# Antibody Fv design against Ferrovum Cas2

The target is the CRISPR-associated endoribonuclease Cas2 from Ferrovum.

Target sequence (residues carry no prefix): MRLWMICYDITDDHARREMEKLLYGFGEKVNFTVFECTLQARQFDALWQRMVALINEGSDSLRAYPLCTWCEERVAFEGRGRRPGLPIDWII

Starting Fv (H: heavy, L: light, each numbered sequentially): VH: QVQLQESGPGLVAPSQSLSITCTVSGFSLTSYPVNWVRQPPGKGLEWLGMIFDDGYIDYNSALKSRLSISKDNSKSQVFLKMNSLHTDDTARYYCARLGIGAFGYWGQGTTLTVSS VL: DIVLTQSPASLSASVGETVTITCRASGNILGLLAWYQQKQGKSPQLLVYSASNLADGVPSRFSGSGSGTQYSLKINSLQPEDFGSYYCQHDLDSPSTFGGGTKLEIK

A model of the two together, with the target as the first chain:
């Protein structure tokens, strides 16, 4: 299991909403177009293929950053978000 | 504690409109999407639509022409409106909060009967 | 639309038995399958999300498994309070869909 920060910039409204709904299946929305997802490597590979299918390479961007345990513990946040790695019952 | 509660008219004649209110507490509607689901008597569950944290709505395409979902964040209320009711719309209507790929919190549901 | 085919539609079993309910998806849902228990007259309650994760407060005798298009819910050592209906659900694509349900009756 690894925490991933996933962010995207998608111009097509329909594709952007499909991406958002897809990512709600795997993680928590922490900002507009930014999700934090805790994934096994095989889950990430499958998710990535699905996400790539939603973007237009000419106009869109998609990034995913894996966070190690050291990094995860040091995430700074302010406002309405929660610390990454909170108990799953807070997300459901 | 996270809670959702539906309230609606109970009995409505065919061709009229339905309006159901989901009142939520223990979380902000600006932080979590809310879904609408219905269940006809003795039958399974049917997803109706979802309102996102920012107010965008994803409707079940089969019902989209008759369905309207909205919310008032300051009142902690989500609204479901359905026009041109049929007897087939008789069901228990639920609102539910989306978590990670699942609906972790459900209201008690409110029953709608469409009868002439 | 992704169709979830749930089997069996009904099941009778004795206290202490182990039962398995299956859910088959018409397309790959990437492990994004939830299981719900619904007792008569009540709203559904989440048992399992993401195929295999138990919701908080769910007894460890419940377990979910599967990937791709094939999923199952297993209930070890059935208890009297486990009777009711069980539904699988996916929320990968629009529309979200539910399985047809399994009615579990305790002998």
């Amino acid at each position: 299991m690894r925490l991933w920060m996933i962010c995207y910039d998608i111009t097509d409204d329909h594709a952007r909403r499909e991406m958002e709904k897809l990512l709600y299946g795997f993680g928590e929305k922490v900002n507009f177009t930014v999700f934090e997802c805790t994934l096994q490597a095989r889950q990430f590979d499958a998710l990535w293929q699905r996400m790539v299918a939603l973007i237009n390479e000419g106009s869109d961007s998609l990034r995913a950053y894996p966070l190690c345990t050291w990094c995860e513990e040091r995430v700074a946040f302010e406002g309405r978000g929660r610390r990454p790695g909170l108990p799953i019952d807070w997300i459901i | 504690q996270v809670q959702l509660q539906e309230s609606g008219p109970g009995l409505v004649a065919p061709s009229q409109s339905l309006s159901i209110t989901c009142t939520v507490s223990g979380f902000s509607l600006t932080s979590y999407p809310v879904n609408w689901v219905r269940q006809p008597p003795g039958k399974g569950l049917e997803w109706l639509g979802m309102i996102f944290d920012d107010g965008y709505i994803d409707y079940n395409s089969a019902l989209k022409s008759r369905l309207s979902i909205s919310k008032d964040n300051s009142k902690s209320q989500v609204f479901l409106k359905m026009n041109s009711l049929h007897t087939d719309d008789t069901a228990r209507y639920y609102c539910a909060r989306l978590g990670i790929g699942a609906f972790g919190y459900w209201g008690q549901g409110t029953t709608l009967t469409v009868s002439s | 639309d992704i169709v979830l085919t749930q089997s069996p539609a009904s099941l009778s079993a004795s206290v202490g038995e182990t039962v398995t309910i299956t859910c088959r998806a018409s397309g790959n849902i990437l492990g994004l399958l939830a299981w719900y228990q619904q007792k008569q007259g009540k709203s559904p309650q989440l048992l399992v999300y993401s195929a295999s994760n138990l919701a908080d407060g769910v007894p460890s005798r419940f377990s979910g498994s599967g990937s791709g298009t094939q999923y199952s819910l297993k209930i070890n050592s059935l208890q009297p309070e486990d009777f009711g209906s069980y539904y699988c659900q996916h929320d990968l694509d629009s529309p979200s869909t539910f399985g047809g349900g399994t009615k579990l009756e305790i002998k």

All structures and all gains or losses in binding are computational predictions, and none has been checked by measurement.

## CDR-H3 and the aromatic contacts

The first variant combines H:G99F and H:I100H. It is superior to the starting design by the score and becomes the current lead. H:Gly99 only grazes the target, whereas H:Phe99 lies against Asp89, Trp90 and Ile92. H:Ile100 packs against Phe26 and Gly27; the histidine keeps Phe26, reaches Met1 and Trp90, and hydrogen-bonds to Gln43 and the backbones of Gly25 and Trp90. Added ring surface and polar pairing may both help, but the pose shifts and neither substitution is tested alone.

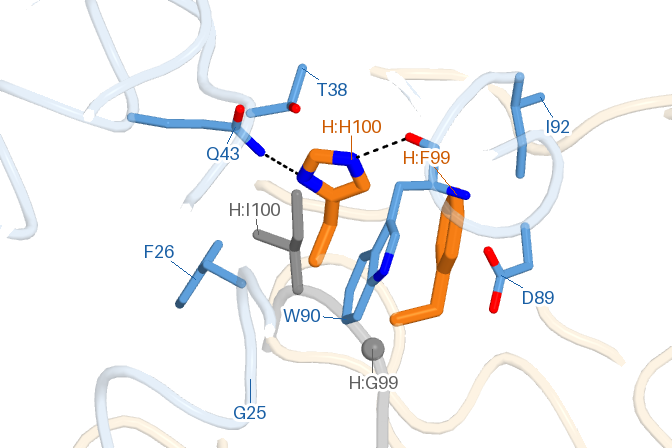
H:G99F and H:I100H near target Phe26, Gln43 and Trp90, with the old binder overlaid on the new pose, old side chains gray, new ones orange and target residues blue. Each close-up shows one of several predicted models, with close polar atoms joined by dashes; the text follows the consensus of the predictions, so the two can differ.

H:F99Y with L:S50W is inferior by the score. In a shifted pose, H:Tyr99 retains only Trp90 of its three partners. L:Trp50 covers Met1 and Phe26 and bonds to the Gly25 backbone, but gives up the serine's hydrogen bonds with Arg42 and Gln43. The new packing apparently does not repay these losses.

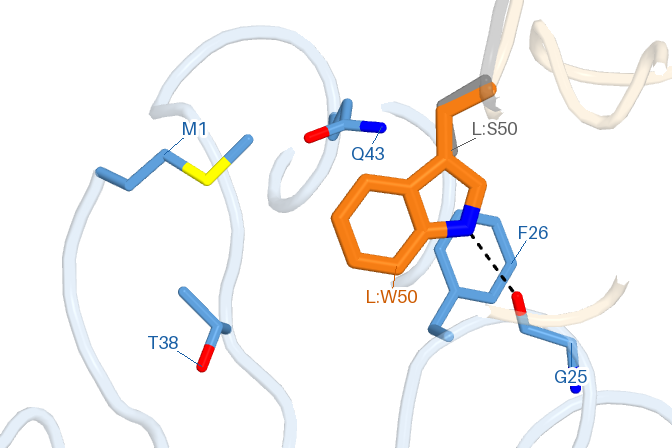
L:S50W near target Met1, Gly25 and Phe26, with the old binder overlaid on the new pose.

Pairing H:Y32F with L:L32F also gives a variant that is inferior by the score. Either ring at H:32 rests on Trp90, and L:Phe32 adds Leu47 to the leucine's contacts with Phe26 and Ala46. The cost may lie in CDR-H3, where H:Phe99 loses Trp90 and Ile92 and H:His100 loses its bond to Gln43.

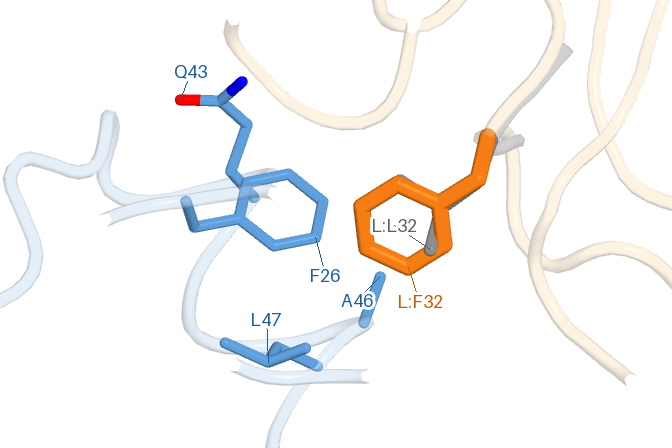
L:L32F with target Phe26, Ala46 and Leu47.

## Charged contacts of CDR-H2, CDR-L2 and CDR-L3

H:D58W is about level with the current lead by the score and is not kept. The aspartate forms a salt bridge with Lys21 but sits near the like-charged Glu18. Tryptophan trades both for packing along His14, Arg17, Glu18 and Lys21, while H:Phe52 loses Tyr24. The gains and losses seem to cancel.

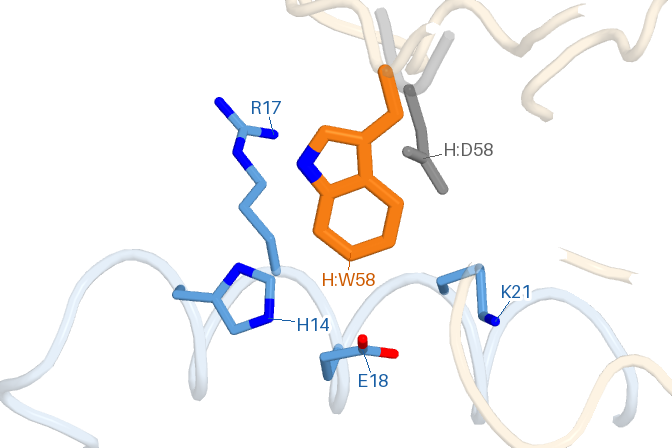
H:D58W with target His14, Arg17, Glu18 and Lys21.

With L:N53D and L:S94D, the variant is far inferior by the score. L:Asp53 keeps the asparagine's hydrogen bond to Gln40 and adds a salt bridge with Arg42. L:Ser94 packs against Lys21 and hydrogen-bonds to it, whereas the aspartate hardly reaches it. That loss, or the cost of stripping water from added carboxylates, could contribute, though the contacts do not explain so large a drop.

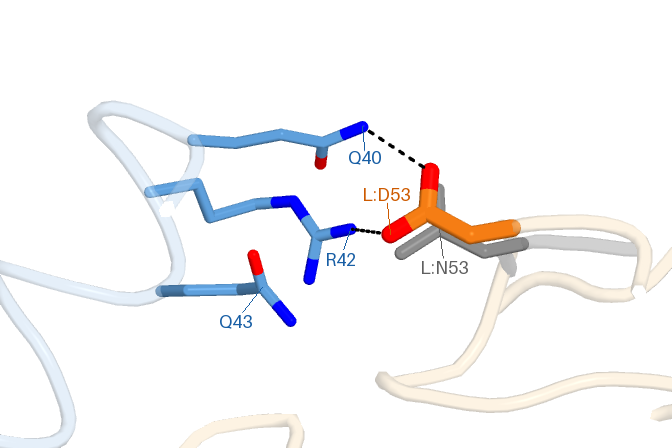
L:N53D with target Gln40, Arg42 and Gln43.

The next variant, L:D91N plus L:D93E, is superior by the score and takes over as the current lead. Position L:91 stays marginal, brushing Lys21 before and Gly25 after. L:Glu93 escapes the aspartate's proximity to Glu18 but loses the salt bridge with Arg50. As the pose shifts, H:Leu98 regains Tyr24 and H:His100 makes a backbone hydrogen bond with Glu28. Reduced repulsion and the new seating are plausible causes, and the two substitutions cannot be separated.

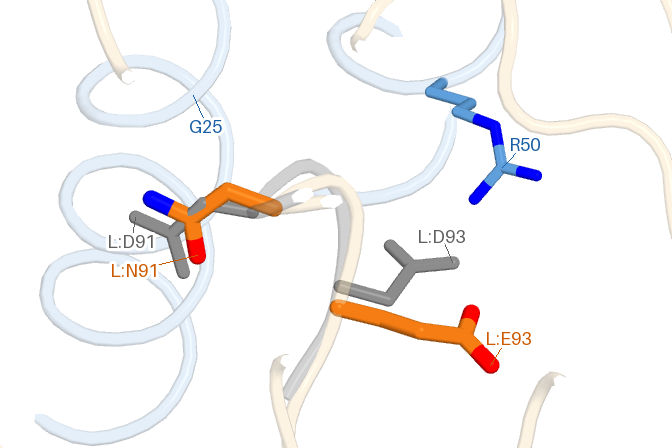
L:D91N and L:D93E with target Gly25 and Arg50, the old binder overlaid on the new pose.

## CDR-L1 and neighboring loops

Together, H:Y56F and L:L32Y are far inferior by the score. H:Tyr56 lies along Arg17 and Lys21, but without its hydroxyl the ring holds only Arg17. L:Tyr32 keeps Phe26 and exchanges Gly25 for Leu39 and Gln43, and H:His100 stops packing against Glu28. As with phenylalanine, a ring at L:32 coincides with lost CDR-H3 contacts, which suggests crowding.

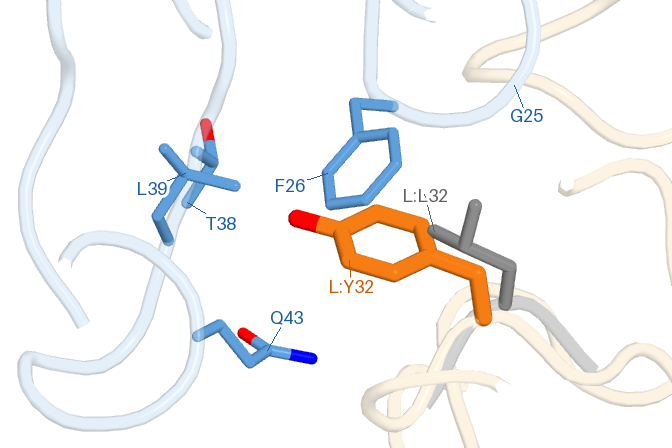
L:L32Y with target Gly25, Phe26, Leu39 and Gln43.

Combining H:Y56Q and L:L30Q leaves the variant far inferior by the score. H:Gln56 likewise keeps Arg17 and loses Lys21. L:Leu30 packs against Phe26, Ala46 and Arg50, and glutamine retains only Ala46 and the backbone hydrogen bond with Gln43. Polar amides probably cover these surfaces less well than the tyrosine and leucine do.

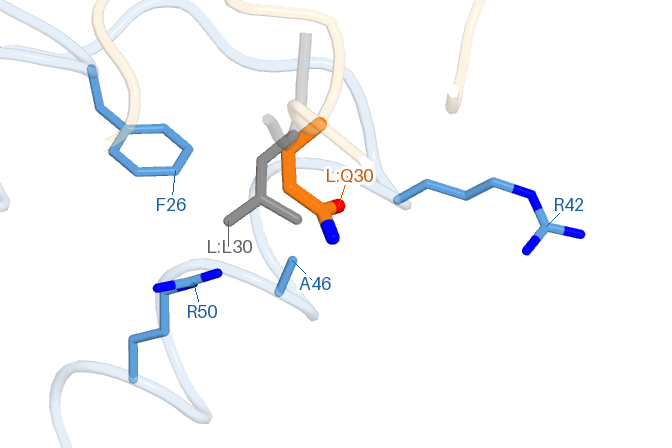
L:L30Q with target Phe26, Ala46 and Arg50.

A variant carrying L:L30F and L:D56N is inferior by the score. L:Phe30 contacts Gln49 and Arg50, leaving Phe26, Ala46 and the Gln43 bond behind. L:Asn56 reaches Ile92, where the aspartate has no stable partner. The pose also moves, so the rigid ring may fit poorly in the leucine's place.

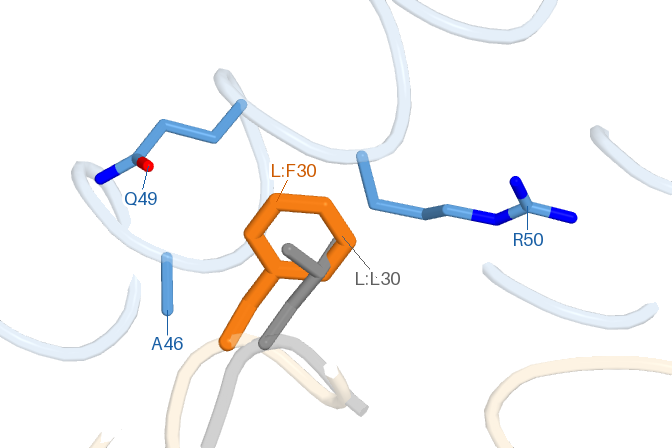
L:L30F with target Ala46, Gln49 and Arg50, the old binder overlaid on the new pose.

On its own, L:L32V is superior by the score, and this variant is now the current lead. Valine touches Gly25 and Phe26 just as leucine does. Elsewhere, L:Glu93 forms a salt bridge with Arg50, and H:Asp54 is no longer close to the like-charged Glu20. The shorter side chain may let the surrounding loops settle while preserving its own nonpolar contact.

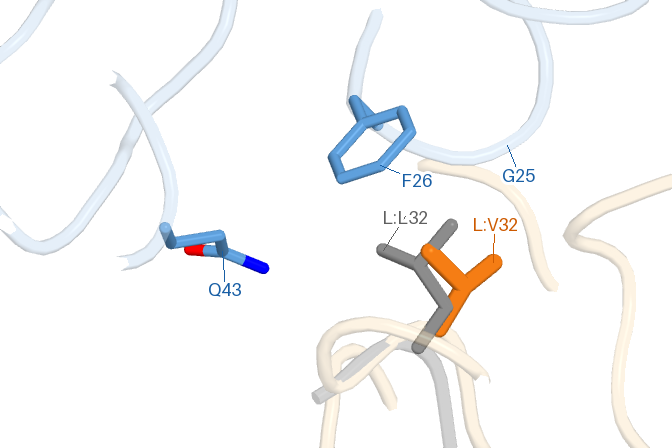
L:L32V with target Gly25, Phe26 and Gln43.

## The loops around target Arg17, Tyr24 and Phe26

H:S31T together with H:D54K is inferior by the score. Threonine still packs against Arg80 but lacks the serine's hydrogen bond to it. The charge reversal at H:54 replaces a salt bridge with Arg17 by packing against target Phe32. Each substitution removes a polar link to an arginine, and either could account for the decline.

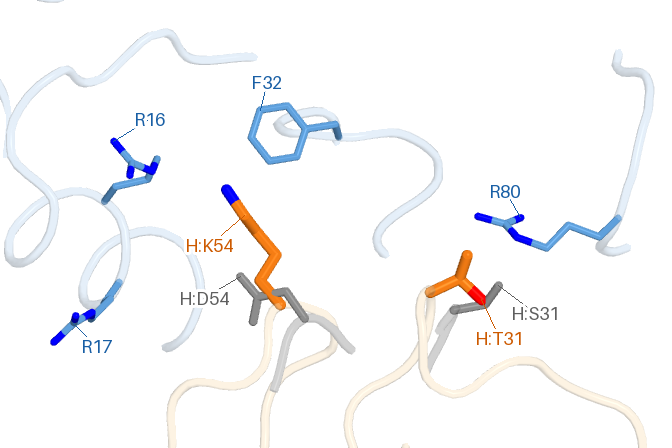
H:S31T and H:D54K with target Arg17, Phe32 and Arg80.

By the score, L:L92Y is roughly equal to the current lead, which stays in place. Tyrosine keeps the leucine's contact with Phe26 and adds packing and a hydrogen bond with Arg50. However, L:Leu30 and L:Glu93 both lose their hold on Arg50, so the arginine seems merely to change partners.

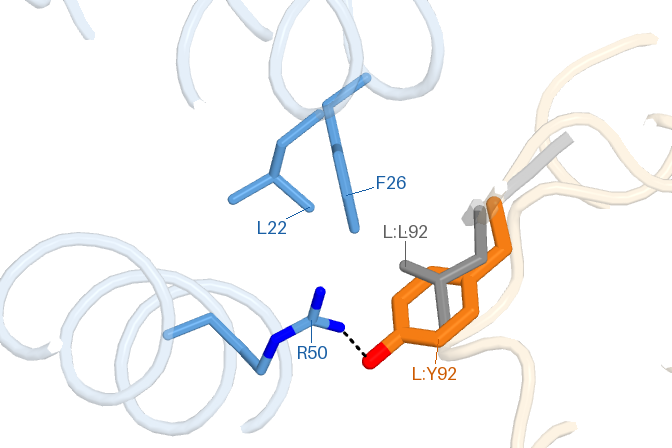
L:L92Y with target Leu22, Phe26 and Arg50.

The single substitution H:L98Q proves inferior by the score. Leucine packs against Tyr24, whereas glutamine hydrogen-bonds to its backbone. Even with an additional backbone bond from H:Gly101 to Tyr24, the exchange does not pay, suggesting that nonpolar contact with this tyrosine is worth more.

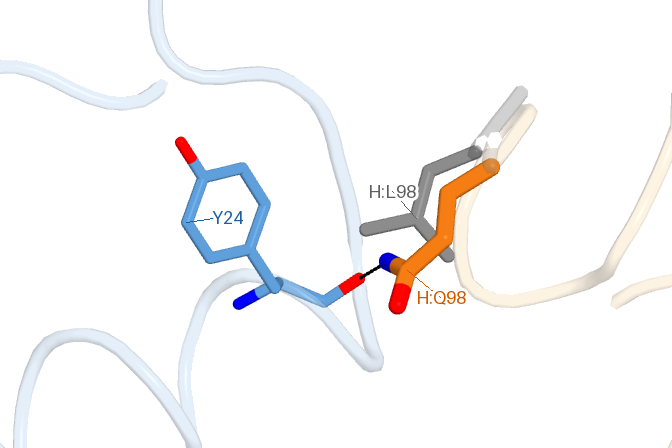
H:L98Q with target Tyr24.

L:L30M makes no clear difference to the score and is not carried forward. Methionine preserves the contacts with Phe26, Ala46, Arg50 and Gln43 and adds Leu47. Unlike glutamine or phenylalanine, it is both flexible and nonpolar, which may let it stand in for leucine.

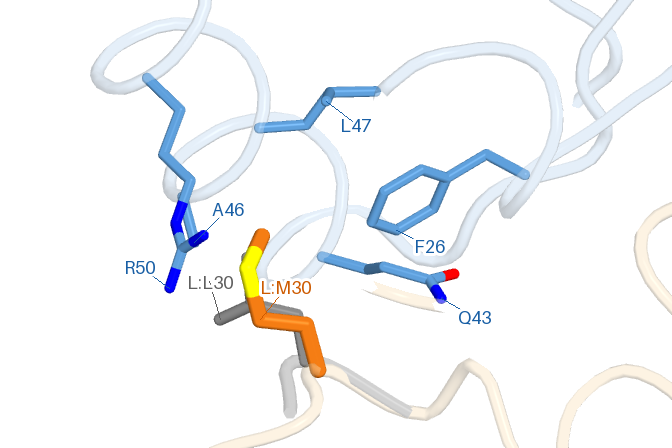
L:L30M with target Phe26, Ala46, Leu47 and Arg50.

Substituting H:Y32N and H:Y56N yields a variant inferior by the score. H:Tyr32 only skims Glu28, and its replacement has no lasting contact. H:Asn56 loses Lys21 and scarcely meets Arg17. The pose shifts and H:His100 loses its backbone bond with Glu28. The lost ring at H:56 is a likely contributor, although H:Tyr32 could also support the loops indirectly.

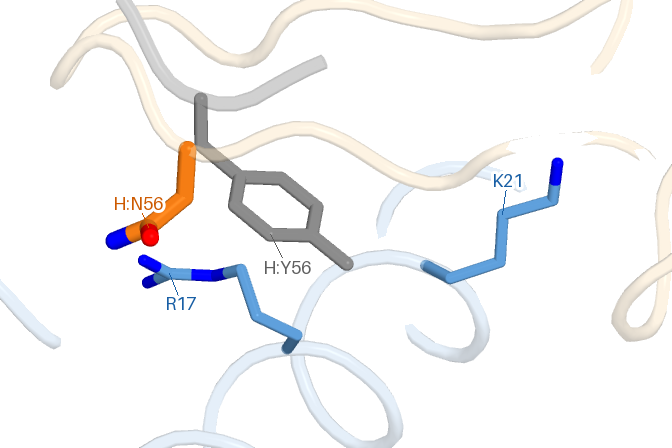
H:Y56N with target Arg17 and Lys21.

H:G101V with L:N91I comes out far inferior by the score. Valine packs against Gly25, Phe26 and Gly27, where glycine sits only lightly, and L:Ile91 brushes Gly25 as the asparagine does. H:His100 gains a different hydrogen bond to Glu28 but loses its backbone bond and packing there. Two branched side chains beside Gly25 may crowd the site, or CDR-H3 may need glycine's backbone freedom.

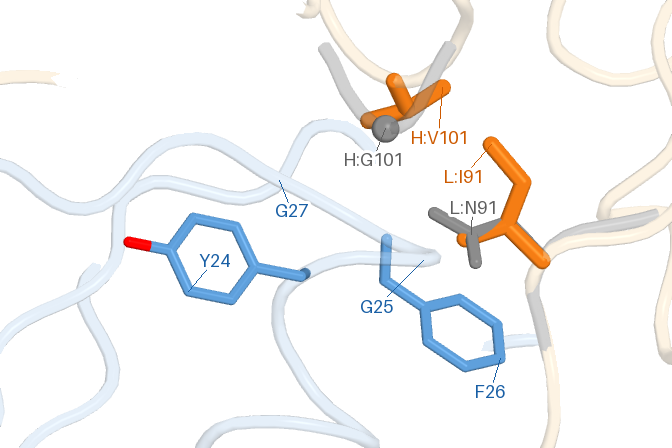
H:G101V and L:N91I with target Tyr24, Gly25, Phe26 and Gly27.

## The interface as a whole

The best design carries H:G99F, H:I100H, L:L32V, L:D91N and L:D93E. It is far superior to the starting design by the score, and its interface is predicted with confidence.

Final Fv: VH: QVQLQESGPGLVAPSQSLSITCTVSGFSLTSYPVNWVRQPPGKGLEWLGMIFDDGYIDYNSALKSRLSISKDNSKSQVFLKMNSLHTDDTARYYCARLFHGAFGYWGQGTTLTVSS VL: DIVLTQSPASLSASVGETVTITCRASGNILGVLAWYQQKQGKSPQLLVYSASNLADGVPSRFSGSGSGTQYSLKINSLQPEDFGSYYCQHNLESPSTFGGGTKLEIK

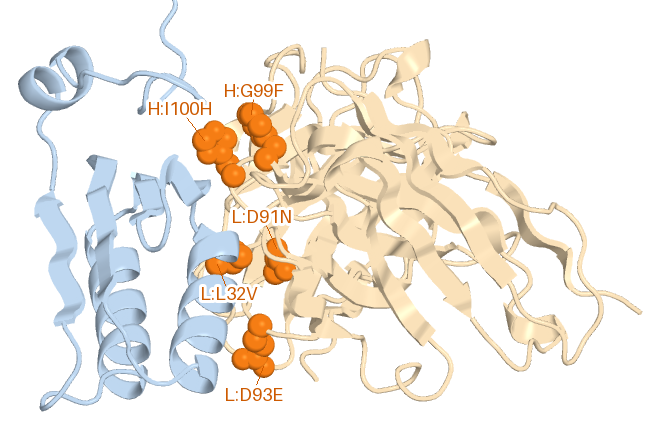
The final complex, with the target pale blue, the binder pale orange and side chains that differ from the start as orange spheres.

The predictions favor nonpolar coverage of target Tyr24 and Phe26. H:Pro33, H:Phe52 and H:Leu98 surround Tyr24, while L:Leu30, L:Val32 and L:Leu92 meet Phe26. Single substitutions give the clearest guidance: valine over leucine at L:32, leucine over glutamine at H:98, and no clear preference between leucine and methionine at L:30 or leucine and tyrosine at L:92.

Around this core, the favored design pairs acids with target bases: H:Asp54 with Arg17, H:Asp58 with Lys21, H:Asp53 with Lys29 and L:Glu93 with Arg50, although tryptophan does about as well at H:58. H:Tyr56 spans Arg17 and Lys21, H:Ser31 hydrogen-bonds to Arg80, and H:His100 sits against Glu28. H:Phe99 is retained, but is not among the final interface contacts.

On the evidence of paired substitutions, the predictions disfavor rings at L:30 or L:32, glutamine at L:30, replacing H:Tyr56, reversing the charge at H:54, adding acids at both L:53 and L:94, and placing branched side chains at both H:101 and L:91. Throughout, a new contact is a poor guide to predicted affinity unless the neighboring contacts are counted too.